The target was an LSM domain-containing protein from Planctomycetota. Its site combined a helical stretch, where glutamates lay among aliphatic side chains, with strands and loops offering exposed backbone, aromatic rings and a lysine.

Target sequence: MGRSVEESLVEELAGLVGRPVVLDTAGSVVYLGTLLKISGAGFWLGDADLHDTSEGHATKEGYILEAKNVGIRVNRKHLFVLRSAVISLSALEDVSDS

The starting binder was an antibody Fv: VH: EVQLVESGGGLVQPGGSLRLSCATSGFTFRISVMSWVRQAPGKGLVWIGEVSANGNYTNYTPSLKDQFTISRDNAKNTLYLQMNSLRAEDTAVYYCTRSLQWFLDSEEFLFPYWGQGTLVTVSS VL: DIQMTQSPSSLSASVGDRVTITCRASQDVSNFVNWYQQKPGKAPKLLIYYADNLESGVPSRFSGSGSGTDFTFTISSLQPEDIATYYCQQLMGIYWTFGQGTKLEIK

A model of the two together, with the target as the first chain:
Amino acid sequence: MGRSVEESLVEELAGLVGRPVVLDTAGSVVYLGTLLKISGAGFWLGDADLHDTSEGHATKEGYILEAKNVGIRVNRKHLFVLRSAVISLSALEDVSDS
Amino acid sequence: EVQLVESGGGLVQPGGSLRLSCATSGFTFRISVMSWVRQAPGKGLVWIGEVSANGNYTNYTPSLKDQFTISRDNAKNTLYLQMNSLRAEDTAVYYCTRSLQWFLDSEEFLFPYWGQGTLVTVSS
Amino acid sequence: DIQMTQSPSSLSASVGDRVTITCRASQDVSNFVNWYQQKPGKAPKLLIYYADNLESGVPSRFSGSGSGTDFTFTISSLQPEDIATYYCQQLMGIYWTFGQGTKLEIK
Repeated sequence: MGRSVEESLVEELAGLVGRPVVLDTAGSVVYLGTLLKISGAGFWLGDADLHDTSEGHATKEGYILEAKNVGIRVNRKHLFVLRSAVISLSALEDVSDS
Repeated sequence: EVQLVESGGGLVQPGGSLRLSCATSGFTFRISVMSWVRQAPGKGLVWIGEVSANGNYTNYTPSLKDQFTISRDNAKNTLYLQMNSLRAEDTAVYYCTRSLQWFLDSEEFLFPYWGQGTLVTVSS
Repeated sequence: DIQMTQSPSSLSASVGDRVTITCRASQDVSNFVNWYQQKPGKAPKLLIYYADNLESGVPSRFSGSGSGTDFTFTISSLQPEDIATYYCQQLMGIYWTFGQGTKLEIK
């Protein structure tokens, strides 16, 4: 009654390629960037921001919203993020404003 | 049955251009990352580049980036390679391939498929 | 980008011999290395995926091992039909790269 769960997930992830994404972690680190390539080991990001919110005053959510509104503060041309480090993946444009 | 059939190869003069096609069937093309690989006579395999399933991202071996353009037509299940400014060192068999797919634990995404290749000869 | 250094470039062995081919990656590629067999005039055929997984229908005399930067491909008992060129390929980097190939001949 439809596609396999794995095929549906692959299709959803493939739709994110070429778009700015948010890779969230359990800790204070967040990764922002253009999703270039997905492998079994993780994610290649282009024009990426590796950001640790532990030293600033902004929340992770506030930092992400700022990036949506004013752009990603690139500090990595290419960045590979291990799959095991990521708890969620979303398109930056889908981040809620309120 | 999976098929990848390259076409458009042949003899071309130095400085010329050529467009290769790869017609596919037997797998879900629209969710597959597709690649081109070439092999000069008596030499090893060289990955040229890839195009994402949605067509929004192409990625090339840096030394080849400005010479080749990979594109796809998901409505026709067809992959393309545009080759420009061809030189003698571009003489090779060109293979269409389905890249290994990222997957969560399914073997169906580990099946790389290869066409039989099409020969491009660059000679004056 | 990640370079794969394959050795030896050519190898002669007798039927029944154990054959070993190695690849070294210029940086850590975890287990994301494939091994291919290519016979003259044919497209490459996948034998081993992700370092040590045998592709369906491939004889058990073929095996692979390794992780990180050093990878080994083994034919436990060489058969006449194993005459071919063998390639490793890394699939970790943003650019996928092949080793230079190892041409295997029977003495």

Residues are numbered sequentially along each chain, not by an antibody scheme. All structures and binding outcomes here were computed, with no affinity measurements behind them.

At the outset, the heavy chain covered the target's helix from Glu6 to Ala14 and reached Val17 and Leu36. The light chain lay against the target's Ala41, Trp44, His78 and Phe80. Both chains met target Lys37, which formed a salt bridge with heavy-chain Glu50.

## Round 1: Beside the lysine

Our model estimated that serine in place of heavy-chain Asp105, with glutamate in place of light-chain Trp96, left binding about the same. Position 105 made no steady contact either way. Glu96 traded tryptophan's packing on target Lys37 for a salt bridge, while heavy-chain Phe109 lost its packing on target Glu6. The starting design remained the current lead.

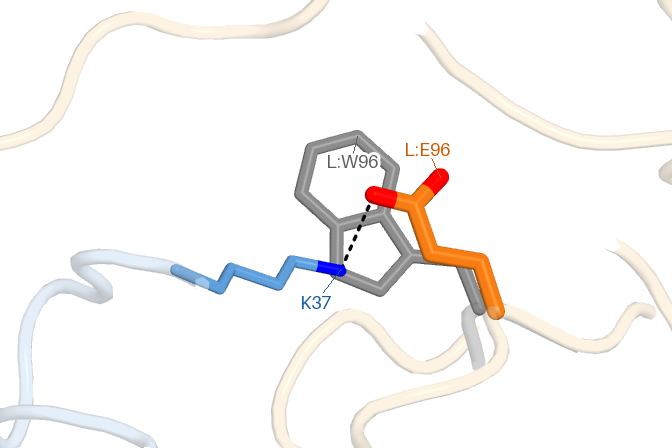
Glutamate in place of light-chain Trp96 beside target Lys37, with the old side chain gray, the new one orange and the target blue. In every panel, a dashed line is a polar contact in that particular model; the description keeps to bonds found in a majority of the models.

## Round 2: Both flanks

The binder bearing leucine in place of heavy-chain Ser52, aspartate in place of heavy-chain Asn56, tyrosine in place of light-chain Phe32 and arginine in place of light-chain Tyr95 was predicted to bind less tightly than the current lead. Leu52 reached beyond target Val17 to Gly18 and Leu36, and Tyr32 hydrogen-bonded to the backbone of target Gly40 and Ala41. Asp56 made no steady contact, and Arg95 only grazed the target.

The pose shifted, however. Heavy-chain Ile31 left target Glu7, and heavy-chain Asn54 exchanged its hydrogen bond to target Ala14 for one to Gly18. Local gains may have cost the wider fit.

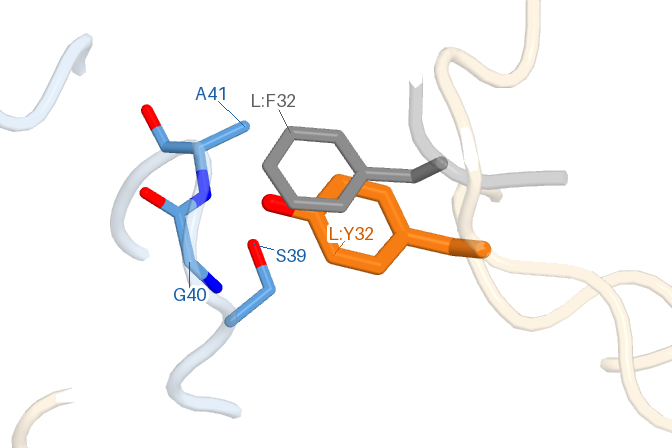
Tyrosine in place of light-chain Phe32, with target Ser39, Gly40 and Ala41.

## Round 3: Helix and strand contacts

In this model, histidine in place of heavy-chain Arg30, alanine in place of heavy-chain Ser52, tryptophan in place of light-chain Gly93 and leucine in place of light-chain Ile94 appeared to leave binding no better or worse. His30 avoided arginine's likely repulsion from target Arg3, but held target Glu11 by a hydrogen bond instead of a salt bridge. Trp93 added packing on target Trp44, while Ala52 and Leu94 preserved their predecessors' contacts. Nothing was carried forward.

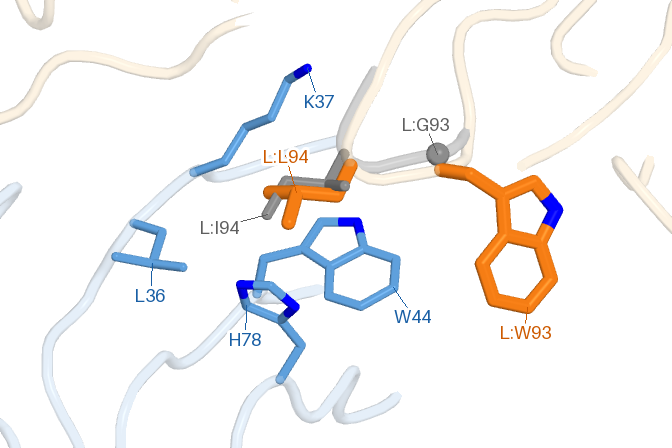
Leucine in place of light-chain Ile94 and tryptophan in place of light-chain Gly93, with target Leu36, Lys37, Trp44 and His78.

## Round 4: Side-chain reach

With aspartate in place of heavy-chain Glu50, asparagine in place of heavy-chain Ser106, tyrosine in place of light-chain Met92 and leucine in place of light-chain Ile94, the modelled complex seemed more loosely bound. No reliable pose emerged, so explanations were tentative. The shorter aspartate might have struggled to reach target Lys37, and a rigid tyrosine might have fitted poorly where flexible methionine had lain against target Ala41 and Phe80.

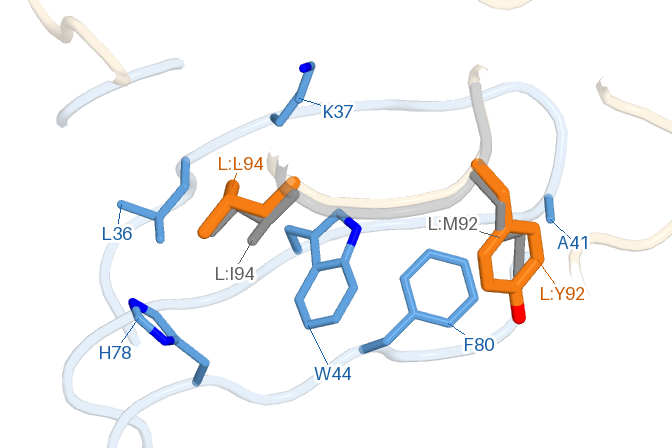
Leucine in place of light-chain Ile94 and tyrosine in place of light-chain Met92, with target Lys37, Ala41, Trp44 and Phe80.

## Round 5: Facing the helix

For the variant with aspartate in place of heavy-chain Ser106 and serine in place of heavy-chain Phe109, predicted affinity decreased sharply. The model could not place this binder with confidence. Ser106 had hydrogen-bonded to target Glu6, which an aspartate would probably repel, and serine could hardly reproduce the ring's packing on target Glu6 and Val10.

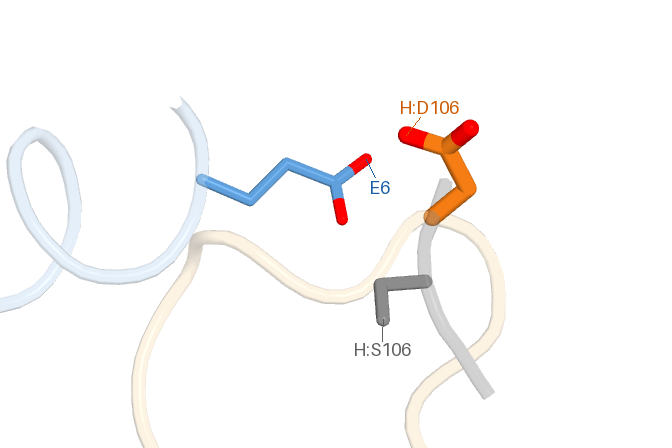
Aspartate in place of heavy-chain Ser106 near target Glu6, with the variant laid onto the earlier design's pose.

## Round 6: Acids in CDR-H2

When glutamate in place of heavy-chain Asn56 and aspartate in place of heavy-chain Tyr57 were introduced, predicted binding declined steeply. The pose was again uncertain. Asn56 had brushed target Val17, and Tyr57 had covered Val17 and Leu36. Carboxylates are costly to strip of water, and these nonpolar partners presumably offered little in return.

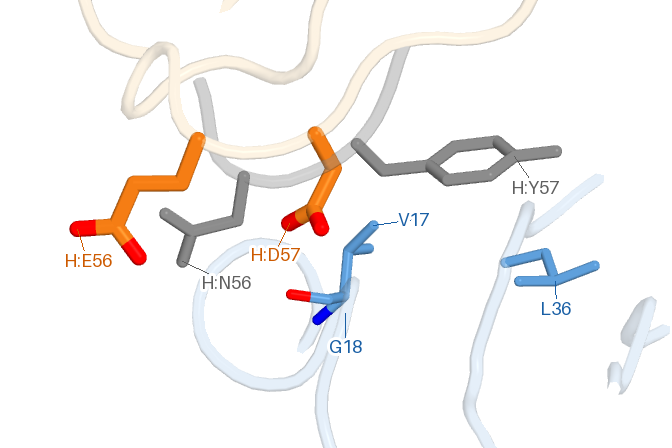
Aspartate in place of heavy-chain Tyr57 and glutamate in place of heavy-chain Asn56, laid onto the earlier pose near target Val17, Gly18 and Leu36.

## Round 7: Aromatic rings

Our model estimated that histidine in place of heavy-chain Tyr57, tryptophan in place of both heavy-chain Phe109 and light-chain Phe32, and phenylalanine in place of light-chain Leu91 left binding essentially unchanged. His57 still covered target Val17 and Leu36 and added Gly18, while Trp32 packed on target Ser39 and Ala41. Neither Trp109 nor Phe91 made steady contact. Heavy-chain Asn59 gained a hydrogen bond to the target backbone as heavy-chain Asn54 lost its own, so gains and losses perhaps cancelled. The current lead stood.

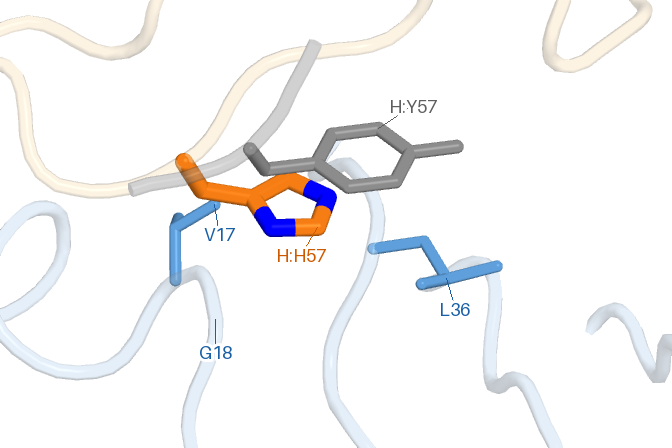
Histidine in place of heavy-chain Tyr57, with target Val17, Gly18 and Leu36.

## Round 8: Along the glutamates

The binder bearing heavy-chain valine in place of Ile31, glutamate in place of Asp105, lysine in place of Ser106 and tryptophan in place of Phe109 was expected to engage the target less tightly. Val31 packed on target Val10 and Glu11 but lost Glu7, and Glu105 made no steady contact. Despite its complementary charge, Lys106 formed no salt bridge to replace serine's hydrogen bond with target Glu6. Trp109 kept only Val10, so a weaker hold on the helix's start was a plausible cause.

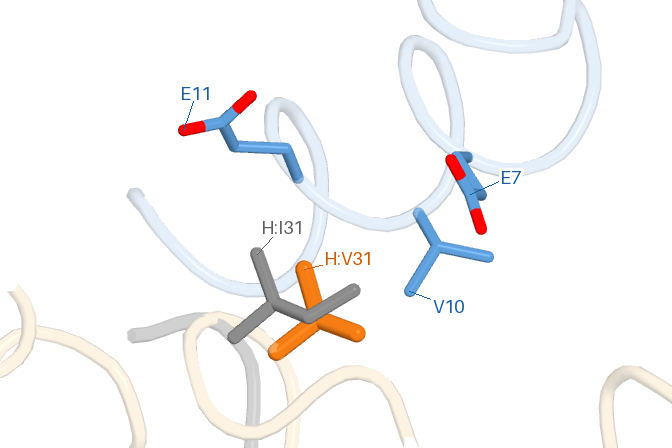
Valine in place of heavy-chain Ile31, with target Glu7, Val10 and Glu11.

## Round 9: Around the rim

In this model, heavy-chain glutamate in place of Asn59, aspartate in place of Phe103 and glutamine in place of Glu108, with valine in place of light-chain Met92, appeared to leave the binder far worse at binding. No dependable pose was found. The heavy-chain residues had only skimmed target Lys37, Arg83 and Ser4, respectively, so their contacts explained little. Valine may have been too short to reach target Phe80 as methionine had.

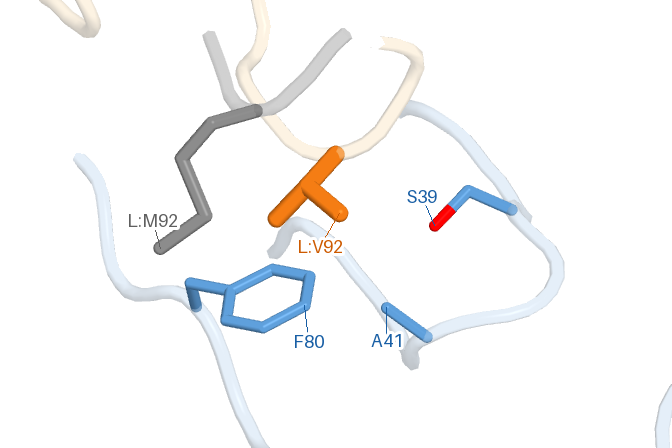
Valine in place of light-chain Met92, with target Ser39, Ala41 and Phe80.

## Round 10: Branched side chains

With valine in place of heavy-chain Tyr57 and leucine in place of light-chain Ile94, the modelled complex seemed much more tightly bound. Val57 kept the packing on target Val17 and Leu36. Leu94 retained its backbone hydrogen bond to target Lys37 and extended its packing from Trp44 and His78 to Leu36 and Lys37. Heavy-chain Asn56 and light-chain Gly93 gained hydrogen bonds to target Val17 and Lys37, respectively.

The pair may have allowed closer seating around target Leu36, although neither change was tested alone and Leu94 had brought no evident gain in other company. This variant became the current lead.

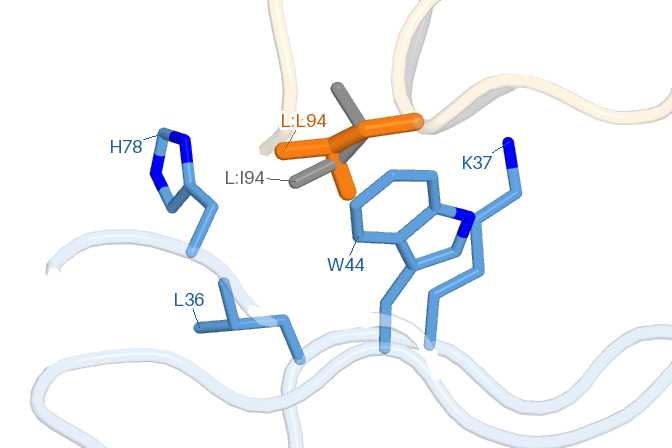
Leucine in place of light-chain Ile94, with target Leu36, Lys37, Trp44 and His78.

## Round 11: Light-chain polar groups

For the variant with tyrosine in place of light-chain Phe32 and aspartate in place of light-chain Trp96, predicted affinity was maintained. Tyr32 added a hydrogen bond to the backbone of target Gly40, and Asp96 replaced packing on target Lys37 with a salt bridge. Meanwhile, heavy-chain Leu104 and Phe109 lost packing on target Val10 and Glu7, respectively, perhaps offsetting those gains. Neither change was kept at this stage.

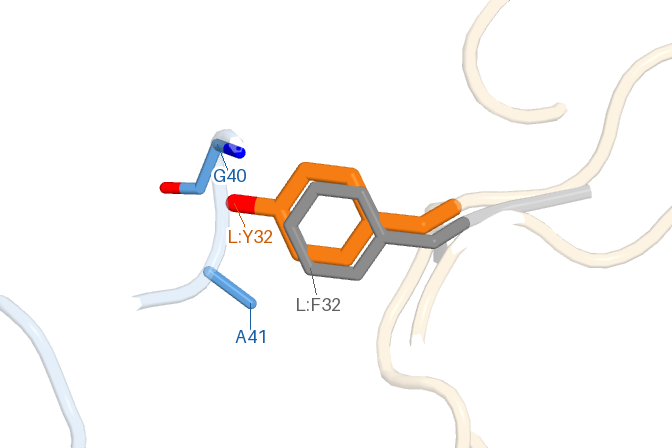
Tyrosine in place of light-chain Phe32, with target Gly40 and Ala41.

## Round 12: Redistributing bulk

When heavy-chain leucine in place of Ile31, serine in place of Trp102 and tyrosine in place of Leu104 were introduced with leucine in place of light-chain Met92, predicted binding improved. Ser102 gave up tryptophan's packing on target Leu13 and Ile38, but Tyr104 covered Leu13 as well as Val10, and heavy-chain Phe103 gained a backbone hydrogen bond to target Arg83. Moving the bulk may have helped CDR-H3 settle. Leu31 preserved the helix contacts, while Leu92 kept target Phe80 and lost Ala41. All four changes entered the current lead.

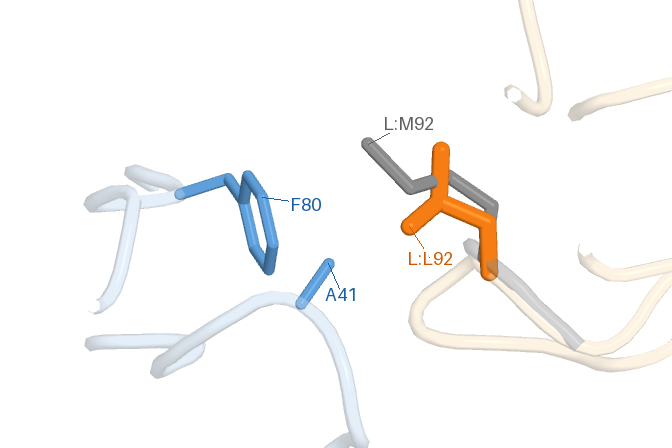
Leucine in place of light-chain Met92, with target Ala41 and Phe80.

## Round 13: CDR-H2 and CDR-L3

Our model estimated that heavy-chain glycine in place of Ser52 and alanine in place of Val57, with light-chain phenylalanine in place of Leu94 and threonine in place of Tyr95, greatly diminished binding. The pose was unresolved. The smaller heavy-chain residues might have uncovered target Val17, while phenylalanine might have crowded leucine's niche between target Leu36 and Trp44. Tyr95 had made only glancing contact with target His78.

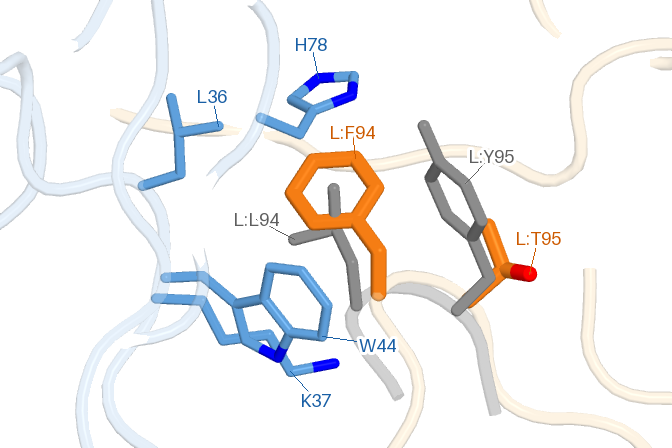
Phenylalanine in place of light-chain Leu94 and threonine in place of light-chain Tyr95, with target Leu36, Lys37, Trp44 and His78.

## Round 14: Exchanging ring and branch

The binder bearing phenylalanine in place of heavy-chain Val57 and leucine in place of heavy-chain Tyr104 was predicted to bind far less tightly than the current lead. Phe57 kept target Leu36 but lost Val17, and Leu104 touched target Leu9 and Val10 but not Leu13. Heavy-chain Leu31 also left target Val10, and heavy-chain Asn59 lost its hydrogen bond to target Leu36. Leu104 had served earlier alongside Trp102, so it may have been inadequate once that large neighbour was gone.

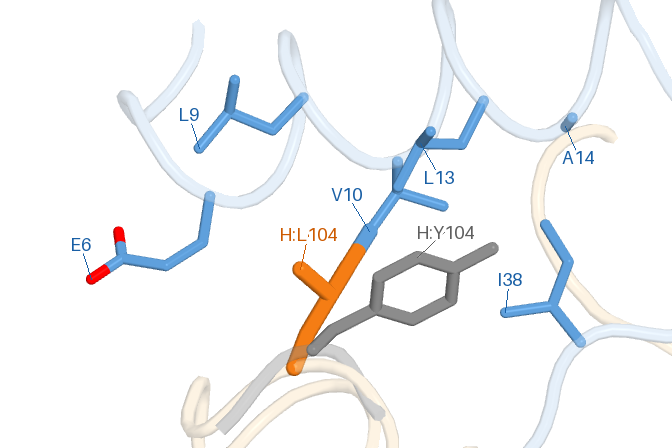
Leucine in place of heavy-chain Tyr104, with target Leu9, Val10 and Leu13.

## Round 15: Light-chain loops and CDR-H3

In this model, phenylalanine in place of heavy-chain Leu100, with light-chain tyrosine in place of Phe32, methionine in place of Leu92 and aspartate in place of Trp96, appeared to leave the binder better at binding. Asp96 formed a salt bridge with target Lys37. Tyr32 and Met92 kept their predecessors' contacts, and Phe100 had no steady partner. Heavy-chain Arg30 lost a salt bridge to target Glu7, and heavy-chain Glu108 approached that same acid. Since Tyr32 and Asp96 had been neutral together earlier, the contacts did not fully explain the gain. All four changes were kept.

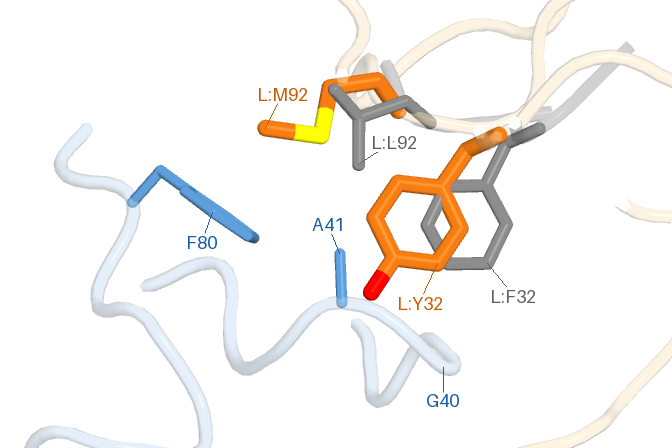
Methionine in place of light-chain Leu92 and tyrosine in place of light-chain Phe32, with target Gly40, Ala41 and Phe80.

## What the target favored

The design from round 15 was the best overall, with a confidently modelled interface and much stronger predicted binding than the start.

Final sequence: VH: EVQLVESGGGLVQPGGSLRLSCATSGFTFRLSVMSWVRQAPGKGLVWIGEVSANGNVTNYTPSLKDQFTISRDNAKNTLYLQMNSLRAEDTAVYYCTRSFQSFYDSEEFLFPYWGQGTLVTVSS VL: DIQMTQSPSSLSASVGDRVTITCRASQDVSNYVNWYQQKPGKAPKLLIYYADNLESGVPSRFSGSGSGTDFTFTISSLQPEDIATYYCQQLMGLYDTFGQGTKLEIK

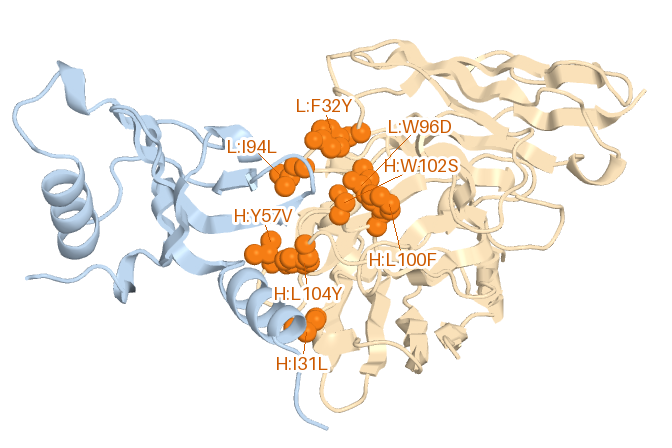
The final complex, with the target pale blue, the binder pale orange and side chains that differ from the start as orange spheres.

The predictions favored compact aliphatic side chains around target Leu36, namely heavy-chain Val57 and light-chain Leu94, with methionine or leucine at light-chain 92 against target Phe80. Heavy-chain Asn54, Asn56 and Asn59 secured the nearby target backbone. Target Lys37 accommodated acids from both chains, heavy-chain Glu50 and light-chain Asp96, though adding the light-chain acid was no sure gain.

On the helical side, the predictions favored nonpolar cover for target Val10 and Leu13, supplied by heavy-chain Leu31, Phe103, Tyr104 and Phe109. Heavy-chain Ser106 offered a small, neutral hydrogen-bond donor to target Glu6, and heavy-chain Arg30 paired with target Glu11.

Because changes came in groups, the warnings remained inferences. The predictions argued against acids facing target Glu6 or the Val17 and Leu36 patch, against uncovering Val17 or Leu13, and against aromatic rings at light-chain 92 and 94.